A nanobody against a Pseudomonas DUF1652 protein

The target is a small DUF1652 domain-containing protein from Pseudomonas, and the sequence used here may be one domain of it.

Target sequence: MFLSALELRNIIESSFLPKRCQCSLSPDLTMTVKVYADKQTDHVDLLVTGINAKRLTGSREINDLIAELRSDIQHRAEFRPLHLDRKAI

The binder is a nanobody (VHH) of 125 residues, numbered sequentially along its chain rather than by an antibody scheme.

Starting design: EVQLVESGGGLVQPGGSLRLSCAASGFTFSTYIMAWFRQAPGKEREGVSGILSSEGIIYYADSVKGRFTISSDNAKNTVYLQMNSLRPEDTAVYYCARPGGKRQRGFGSQFYSYWGKGTLVTVSS

Modelled complex:
Amino acid sequence: MFLSALELRNIIESSFLPKRCQCSLSPDLTMTVKVYADKQTDHVDLLVTGINAKRLTGSREINDLIAELRSDIQHRAEFRPLHLDRKAI
Amino acid sequence: EVQLVESGGGLVQPGGSLRLSCAASGFTFSTYIMAWFRQAPGKEREGVSGILSSEGIIYYADSVKGRFTISSDNAKNTVYLQMNSLRPEDTAVYYCARPGGKRQRGFGSQFYSYWGKGTLVTVSS
Repeated sequence: MFLSALELRNIIESSFLPKRCQCSLSPDLTMTVKVYADKQTDHVDLLVTGINAKRLTGSREINDLIAELRSDIQHRAEFRPLHLDRKAI
Repeated sequence: EVQLVESGGGLVQPGGSLRLSCAASGFTFSTYIMAWFRQAPGKEREGVSGILSSEGIIYYADSVKGRFTISSDNAKNTVYLQMNSLRPEDTAVYYCARPGGKRQRGFGSQFYSYWGKGTLVTVSS
């Protein structure tokens, strides 16, 4: 079983509602996930990159990733929130 | 043979500015998160800012947003932290850091494996 890039992105982004989540894929199928603290803030609860999307071929692998990301958010109480800013290059 | 060397720290008055540099060697850094952390005396190490050049991602801690600017020069494998409007609470040893592998998390010092030795910034009258 395999999913389109759009389908995969939609599944991951919707898994964090009501929190806003942005999921992106690079051309080499490396995935980056950003989860914000709340819809109306730029405070980021989670930033993970380097995810190998080629291995996200079925519901088990996707659910395992989502569980890992949720665990990372849960443990954020031990770290200061980071504010994400798009000032690249 | 990954090396990170910070420089640019010093003594500065409140309201002043400093620019920190992190010269990286032994890897092509554009696909790695390059982050600045700081540790004040008696406090835990905290994240300050990070950059992932290949994705155009930049982030800041709330305490420094609007005052600090992170940037990179990919040709020189160097990350910069321009620190403006400095306050006494910015006094700390500043560290440059990189995660251990390609799977990377943007915050949490436990996810960073390569560290520079740090550069001291003192903000005092």

The site centres on a target strand running from Asp45 to Ile51, with Ser24 and Thr32 on nearby strands. A loop carrying Asp42, His43 and Val44 leads into it, and a helix beside it presents Glu68, Leu69, Asp72 and Arg76. The starting nanobody lays CDR3 along the strand, pairing backbones with the target's Leu47 and Thr49, while side chains from CDR1 and CDR2 rest against those same residues. Every structure and binding effect described here is calculated, with nothing measured in an experiment. Each mutant is made from the running best and compared with it, and substitutions are always in the nanobody.

The first mutant changes phenylalanine 29 to leucine in CDR1, where the phenylalanine has no lasting contact with the target. Predicted affinity increases, and this becomes the running best. Leu29 does not engage the target either, but the nanobody shifts on the site. A smaller hydrophobic side chain may let CDR1 settle differently, although the contacts themselves do not explain the gain.

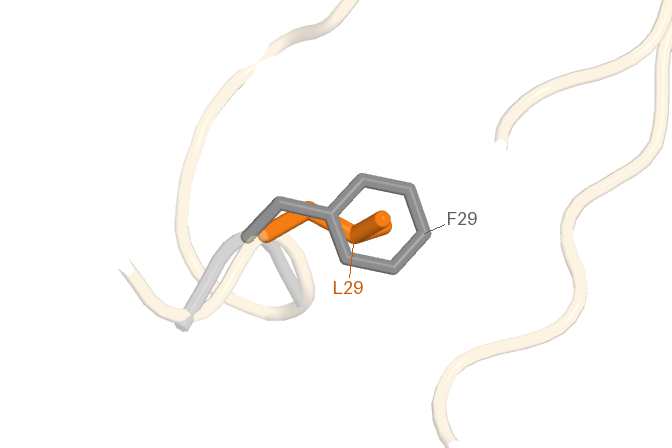
Phenylalanine 29 to leucine, with no target residue near enough to draw; close-ups show the old side chain in gray, the new one in orange and target residues in blue. The close-ups each come from a single predicted structure, whose polar contacts are dashed; some don't hold up in repeat predictions, and the text doesn't count them.

Next comes phenylalanine 111 to methionine. Phe111 lies in CDR3 and makes no consistent contact with the target. Predicted affinity falls sharply, and the mutant cannot be placed on the target with confidence. Since no steady contact is removed, the cause may be internal: a rigid ring could support the long CDR3 loop in a way that a flexible methionine cannot.

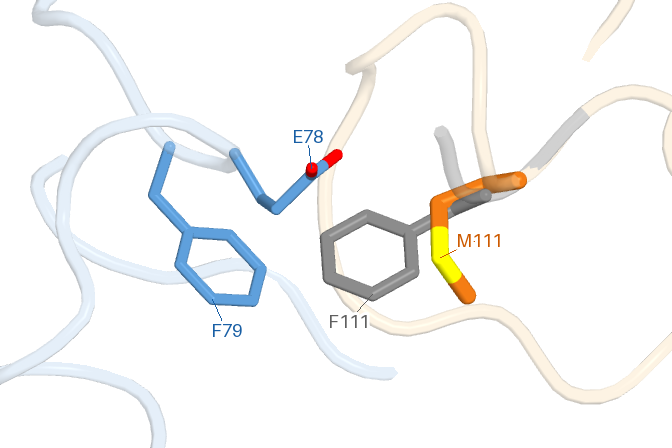
Phenylalanine 111 to methionine, shown with the target's Glu78 and Phe79.

Glutamine 104 to valine alters a CDR3 residue that lies against the target's Thr49 and forms a backbone-to-backbone hydrogen bond with it. The mutant comes out far behind in the prediction, with no reliable binding position. Valine has the backbone groups needed for that bond, so the side chain is the likelier problem. Its branch close to the main chain may crowd Thr49, or the loop may need glutamine's reach and polar tip.

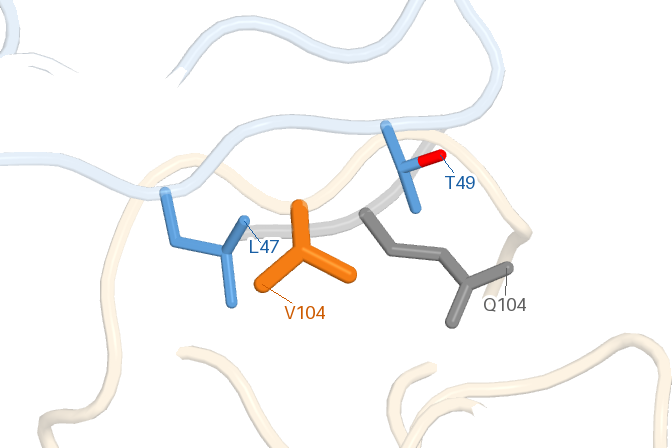
Glutamine 104 to valine, overlaid on the earlier design's pose, with the target's Leu47 and Thr49.

One mutant combines serine 53 to threonine, glycine 56 to isoleucine, arginine 103 to phenylalanine and arginine 105 to proline. Ser53 and Gly56, in CDR2, have no steady partners on the target. In CDR3, Arg103 touches the target's Ile51 and forms a salt bridge with Glu68, while Arg105 forms salt bridges with Glu68 and Asp72. The combination is expected to hurt badly, and it yields no trustworthy complex. Both positive charges facing the acidic helix are gone, and proline restricts the backbone beside the strand pairing. Either could matter, but no single substitution can be blamed.

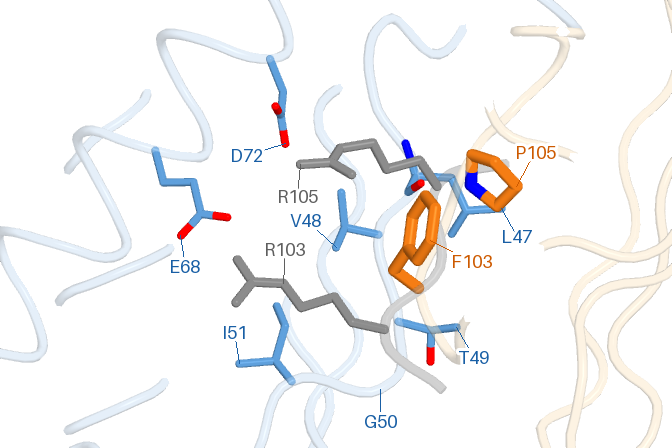
Arginine 103 to phenylalanine and arginine 105 to proline, overlaid on the earlier design's pose, with target residues including Ile51, Glu68 and Asp72.

Glutamine 110 to phenylalanine puts an aromatic ring at a CDR3 position that has no regular contact with the target. There is a large decrease in predicted affinity, and the placement of the nanobody becomes uncertain. No lost contact accounts for this; the bulky, nonpolar ring may disturb the shape of the loop.

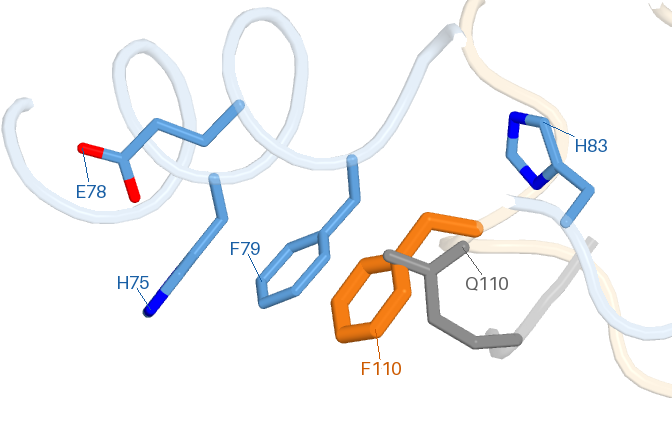
Glutamine 110 to phenylalanine, shown with the target's His75, Glu78, Phe79 and His83.

Phenylalanine 107 to tyrosine adds a hydroxyl to a CDR3 ring that nestles against the target's Val44, Asp45, Leu46 and Leu47. Predicted affinity decreases. Tyr107 touches Leu46, Asp72 and Leu82 and makes a hydrogen bond to Asp72, but it leaves Val44, Asp45 and Leu47, and the whole nanobody shifts. The nanobody's Glu55 trades its hydrogen bond with the target's Ser24 for one with Thr32. Its Ile33 loses the target's Leu47, and its Asp62 loses a hydrogen bond to His43. The hydroxyl seems to be accommodated only by moving the ring off the strand, at a cost the new bonds do not repay.

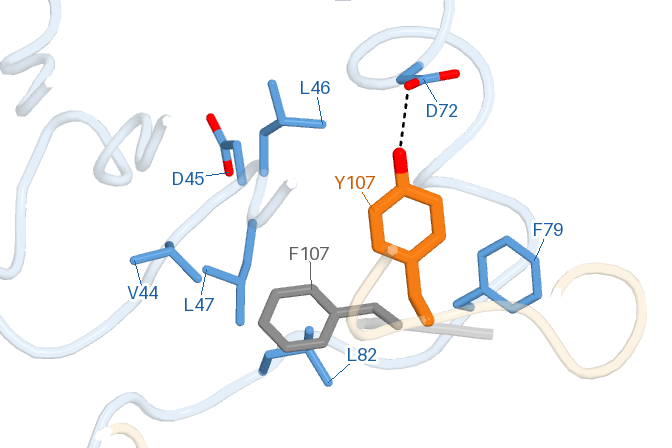
Phenylalanine 107 to tyrosine, with target residues including Val44 through Leu47, Asp72 and Leu82.

The next substitution is arginine 103 to tyrosine, at the position that touches the target's Ile51 and pairs its charge with Glu68. This mutant comes out ahead in the prediction and takes over as the running best. Tyr103 lies against Val48, Gly50, Ile51 and Glu68, and a hydrogen bond to Glu68 replaces the salt bridge. Tyrosine probably suits this spot between strand and helix because its ring covers nonpolar surface while its hydroxyl still gives the glutamate a partner.

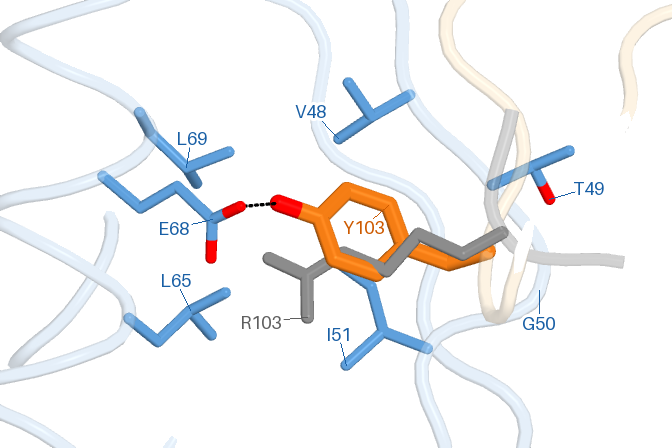
Arginine 103 to tyrosine, with target residues including Val48, Gly50, Ile51 and Glu68.

Isoleucine 33 to valine, tyrosine 103 to tryptophan, phenylalanine 107 to leucine and phenylalanine 111 to tyrosine are tried together. Ile33, in CDR1, rests on the target's Leu47 and Thr49, and Tyr103 has the contacts just described. Phe107 now touches Arg76 as well as Val44 through Leu47, and Phe111 grazes Asp72. Predicted affinity drops steeply, and no dependable arrangement of the two proteins emerges. Smaller side chains at 33 and 107 could leave gaps, and tryptophan lacks tyrosine's hydroxyl, but these effects cannot be separated here.

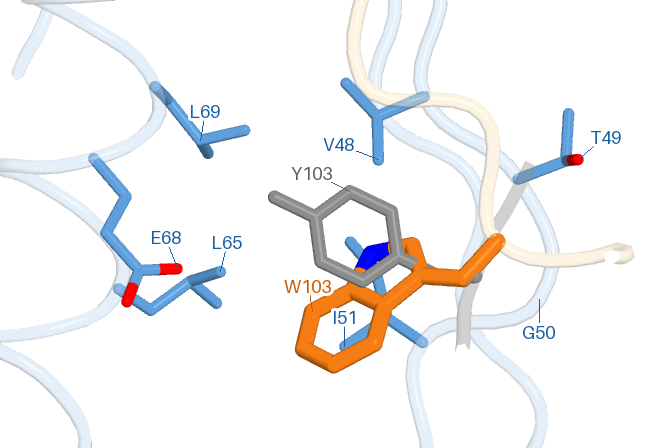
Tyrosine 103 to tryptophan, with target residues including Val48, Ile51, Glu68 and Leu69.

Threonine 31 to serine removes a methyl group from a CDR1 residue that only brushes the target's Thr49. The prediction puts this mutant far behind. Ser31 has no steady contact, and the nanobody's Tyr103 no longer presses against the target's Glu68. Thr31 may help position CDR3, though these small contact changes hardly explain so large a loss.

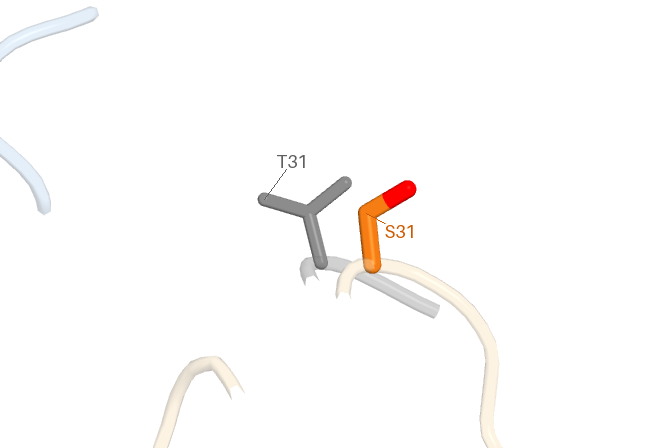
Threonine 31 to serine, with no target residue close enough to be shown.

Threonine 31 to serine appears again, now with leucine 52 to serine, tyrosine 103 to tryptophan and phenylalanine 111 to arginine. Leu52, in CDR2, sits against the target's Thr49, which Thr31 brushes. Tyr103 spans from the strand to Glu68, and Phe111 is lightly in touch with Asp72. Predicted affinity is much lower, and the binding position is left unresolved. Ser31 carries a large predicted penalty by itself, so this result says little about the other substitutions.

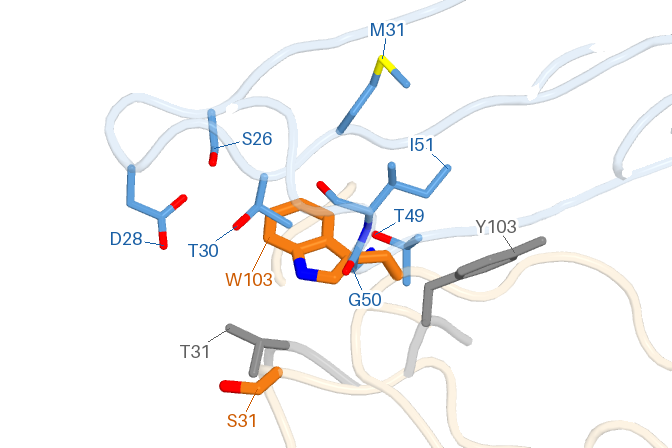
Tyrosine 103 to tryptophan and threonine 31 to serine, overlaid on the earlier design's pose, with target residues including Thr30, Thr49, Gly50 and Ile51.

Arginine 105 to tyrosine replaces a side chain that lies along the target's Val48 and forms salt bridges with Glu68 and Asp72. The substitution is expected to hurt a great deal, and the mutant has no convincing placement. A neutral ring cannot reproduce those salt bridges. The exchange that was favored at 103 probably fails here because it removes the remaining arginine paired with these acidic residues.

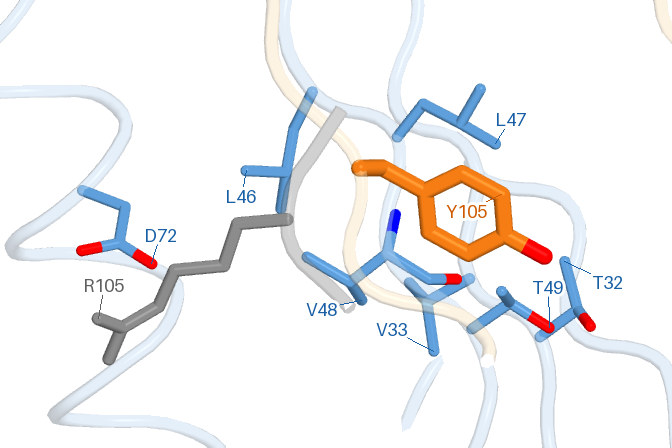
Arginine 105 to tyrosine, overlaid on the earlier design's pose, with target residues including Leu47, Val48 and Asp72.

Another mutant joins leucine 52 to methionine, isoleucine 58 to valine, tyrosine 103 to isoleucine and arginine 105 to glutamine. In CDR2, Leu52 contacts the target's Thr49 and Ile58 just reaches Ile89, while Tyr103 and Arg105 both engage Val48 and the acidic helix. Predicted affinity falls a long way, with no well-defined complex. The loss fits a need for positive charge at 105, but the tyrosine ring and hydroxyl disappear too, and the cause cannot be assigned.

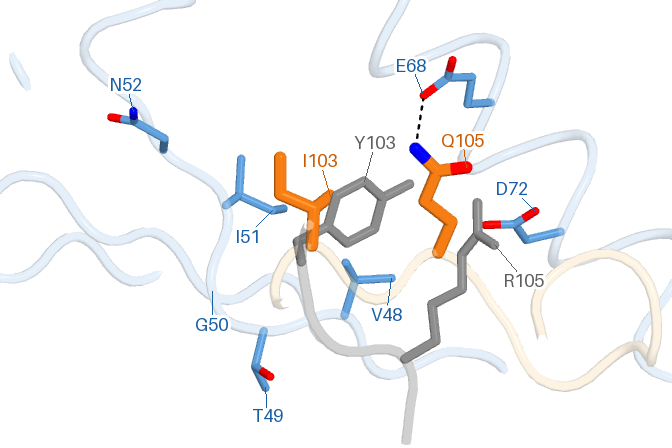
Tyrosine 103 to isoleucine and arginine 105 to glutamine, with target residues including Val48, Ile51, Glu68 and Asp72.

Tyrosine 103 to threonine keeps a hydroxyl but shortens the side chain that touches the target's Val48, Gly50, Ile51 and Glu68. This mutant comes out behind in the prediction. Thr103 makes a hydrogen bond to the backbone of Gly50, but the packing and the bond to Glu68 are gone. Arginine and tyrosine both reach the helix from here, and threonine appears too short to do so.

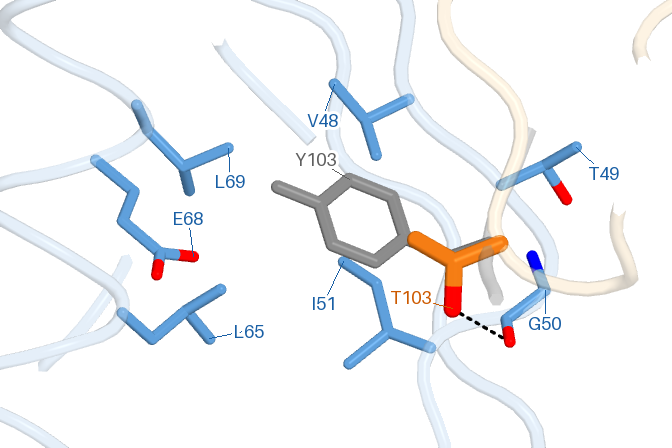
Tyrosine 103 to threonine, with target residues including Val48, Gly50, Ile51 and Glu68.

In CDR2, tyrosine 59 to proline changes a residue whose ring lies against the target's Leu47. Predicted affinity decreases greatly. The nanobody adopts a different pose, in which Pro59 touches His43 and its backbone forms a hydrogen bond to Arg76. Proline removes both the ring and a backbone hydrogen-bond donor, so it may weaken the cover over Leu47 and distort the nanobody's own strand.

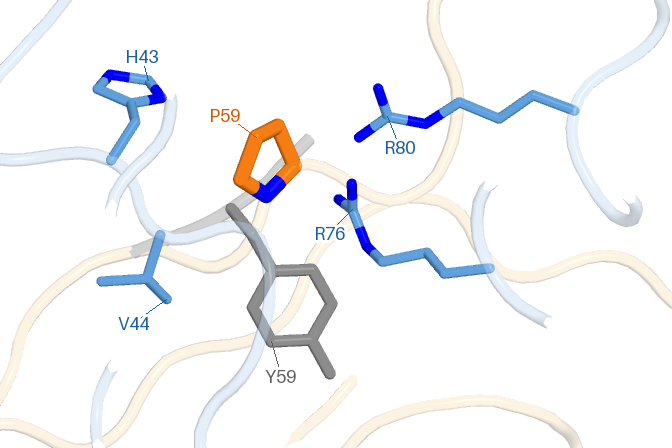
Tyrosine 59 to proline, with the old binder overlaid on the new pose, beside the target's His43, Val44, Arg76 and Arg80.

Phenylalanine 111 to leucine keeps a hydrophobic side chain at a position with only a glancing contact to the target's Asp72. A large fall in predicted affinity follows, and the nanobody cannot be docked with any certainty. Methionine and leucine have now each fared poorly as single substitutions here. This suggests that greasiness alone is insufficient and that the phenyl ring's shape helps organize CDR3.

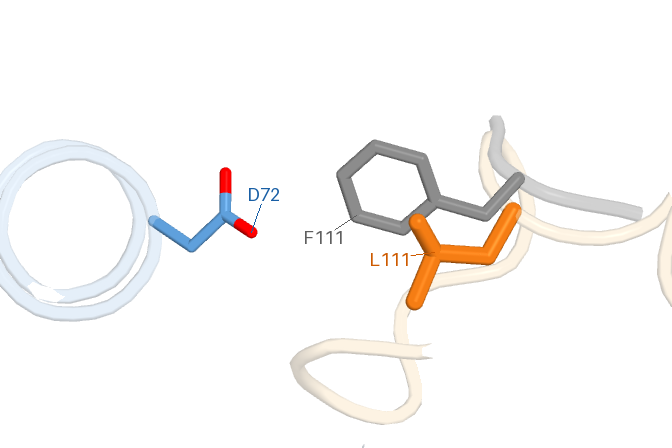
Phenylalanine 111 to leucine, overlaid on the earlier design's pose, with the target's Asp72.

Serine 53 to alanine, isoleucine 58 to threonine, glycine 106 to alanine and serine 109 to threonine make up the next mutant. Ser53 and Ser109 have no steady target contacts, and Ile58 skims the target's Ile89. Gly106, in CDR3, forms a backbone-to-backbone hydrogen bond with Leu47. Predicted affinity rises, and all four substitutions pass into the running best. Ala106 keeps the backbone bond and adds packing against Leu47, and Tyr103 now also reaches the target's Leu69. Ala53, Thr58 and Thr109 make no lasting contacts. The added methyl at 106 could fill a small gap and stiffen the loop, but no mutant isolates it, so the gain belongs to the set.

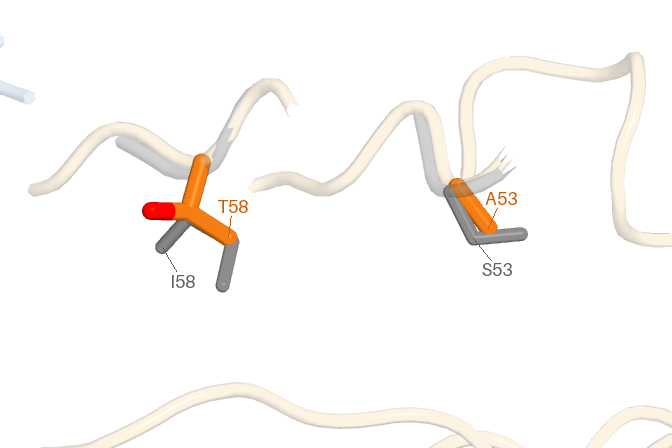
Isoleucine 58 to threonine and serine 53 to alanine, with no target residue within drawing distance.

Phenylalanine 107 to tyrosine is tried on this new background, where the ring touches the target's Val44 through Leu47 and Arg76. The substitution is expected to hurt. Tyr107 keeps Asp45, Leu46 and Arg76 and gains Leu82, but loses Val44 and Leu47, this time without a hydrogen bond to Asp72. Both tyrosine mutants give up Val44 and Leu47, which suggests that the plain phenyl ring fits better against this part of the strand.

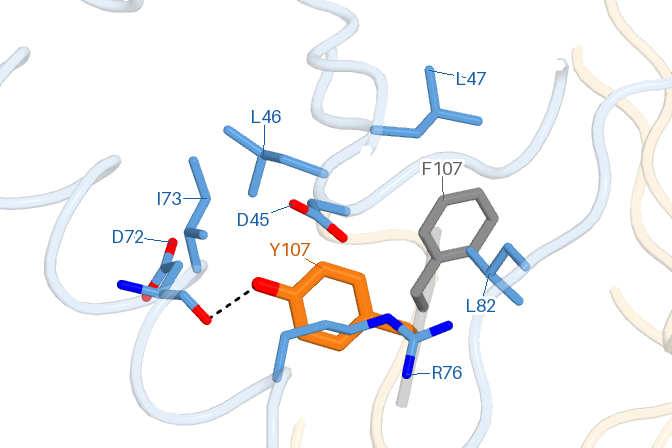
Phenylalanine 107 to tyrosine, with target residues including Asp45, Leu46, Leu47, Arg76 and Leu82.

Leucine 52 to asparagine places a polar side chain of similar size where the leucine rests on the target's Thr49. Predicted affinity falls markedly. Asn52 keeps only a faint contact with Thr49, and the pose shifts. The nanobody's Glu55 loses its packing against the target's Thr32, and its Tyr103 loses Leu69. An amide is probably a poor match for the methyl group of Thr49, and loosening this contact seems to unsettle others.

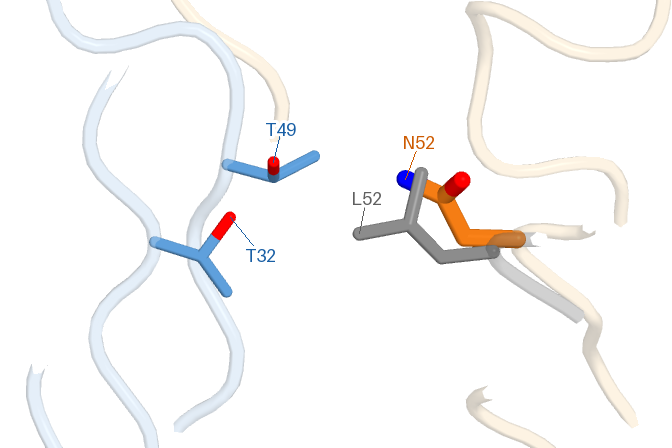
Leucine 52 to asparagine, shown with the target's Thr32 and Thr49.

Threonine 31 to histidine, isoleucine 33 to valine, isoleucine 57 to valine and threonine 109 to leucine are made together. Thr31 brushes the target's Thr49 and Ile33 lies firmly against it, while Ile57 in CDR2 touches Leu47 and Thr109 has no steady partner. The mutant comes out behind in the prediction. His31 makes no lasting contact, Val33 hardly reaches Thr49, Val57 moves to Leu84, and Leu109 grazes Glu78. In the shifted pose, the nanobody's Phe37 and Tyr59 meet the target's Phe79 and its Lys65 forms a hydrogen bond to His83, but Tyr103 loses Leu69. Contacts gained away from the central strand apparently do not make up for a looser hold on it, though the individual substitutions cannot be ranked.

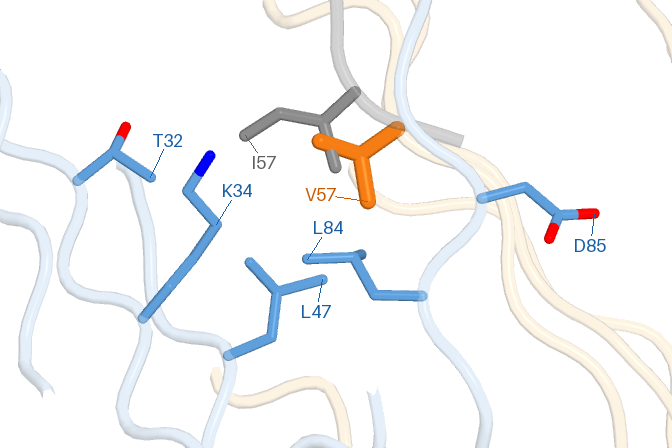
Isoleucine 57 to valine, with the target's Thr32, Lys34, Leu47, Leu84 and Asp85.

The best design overall carries phenylalanine 29 to leucine, serine 53 to alanine, isoleucine 58 to threonine, arginine 103 to tyrosine, glycine 106 to alanine and serine 109 to threonine. It comes out far ahead of the starting design in the prediction, and its interface is modelled with confidence.

Final design: EVQLVESGGGLVQPGGSLRLSCAASGFTLSTYIMAWFRQAPGKEREGVSGILASEGITYYADSVKGRFTISSDNAKNTVYLQMNSLRPEDTAVYYCARPGGKYQRAFGTQFYSYWGKGTLVTVSS

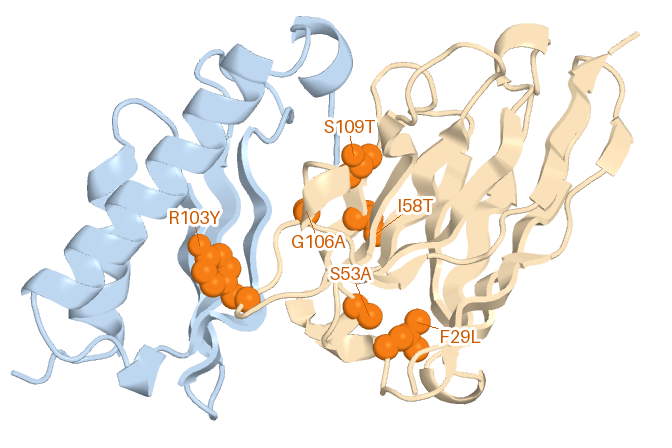
The whole final complex, with the target in pale blue, the binder in pale orange and the side chains that differ from the start as orange spheres.

For this target, the predictions favor a CDR3 that pairs with the exposed strand, with the backbones of Gln104 and Ala106 bonded to the target's Thr49 and Leu47. Position 103 does best with tyrosine, which covers Val48, Gly50, Ile51 and Leu69 and makes a hydrogen bond to Glu68. Position 105 favors arginine, whose charge meets Glu68 and Asp72, and position 107 favors phenylalanine, lying against Val44 through Leu47 and Arg76. Hydrophobic side chains complete the cover, with Ile33 and Leu52 on the target's Thr49 and Ile57 and Tyr59 on its Leu47. At the rim, the nanobody's Glu55, Asp62 and Lys65 make polar links to Ser24, His43 and Asp42 respectively, although none is tested by substitution.

The predictions disfavor a short side chain at 103, valine at 104, loss of the charge at 105, a hydroxyl on the ring at 107, asparagine at 52 and proline at 59. They also favor keeping Thr31, Gln110 and Phe111, which have little or no contact with the target yet are costly to replace in the ways tried, perhaps because they hold the binding loops in shape.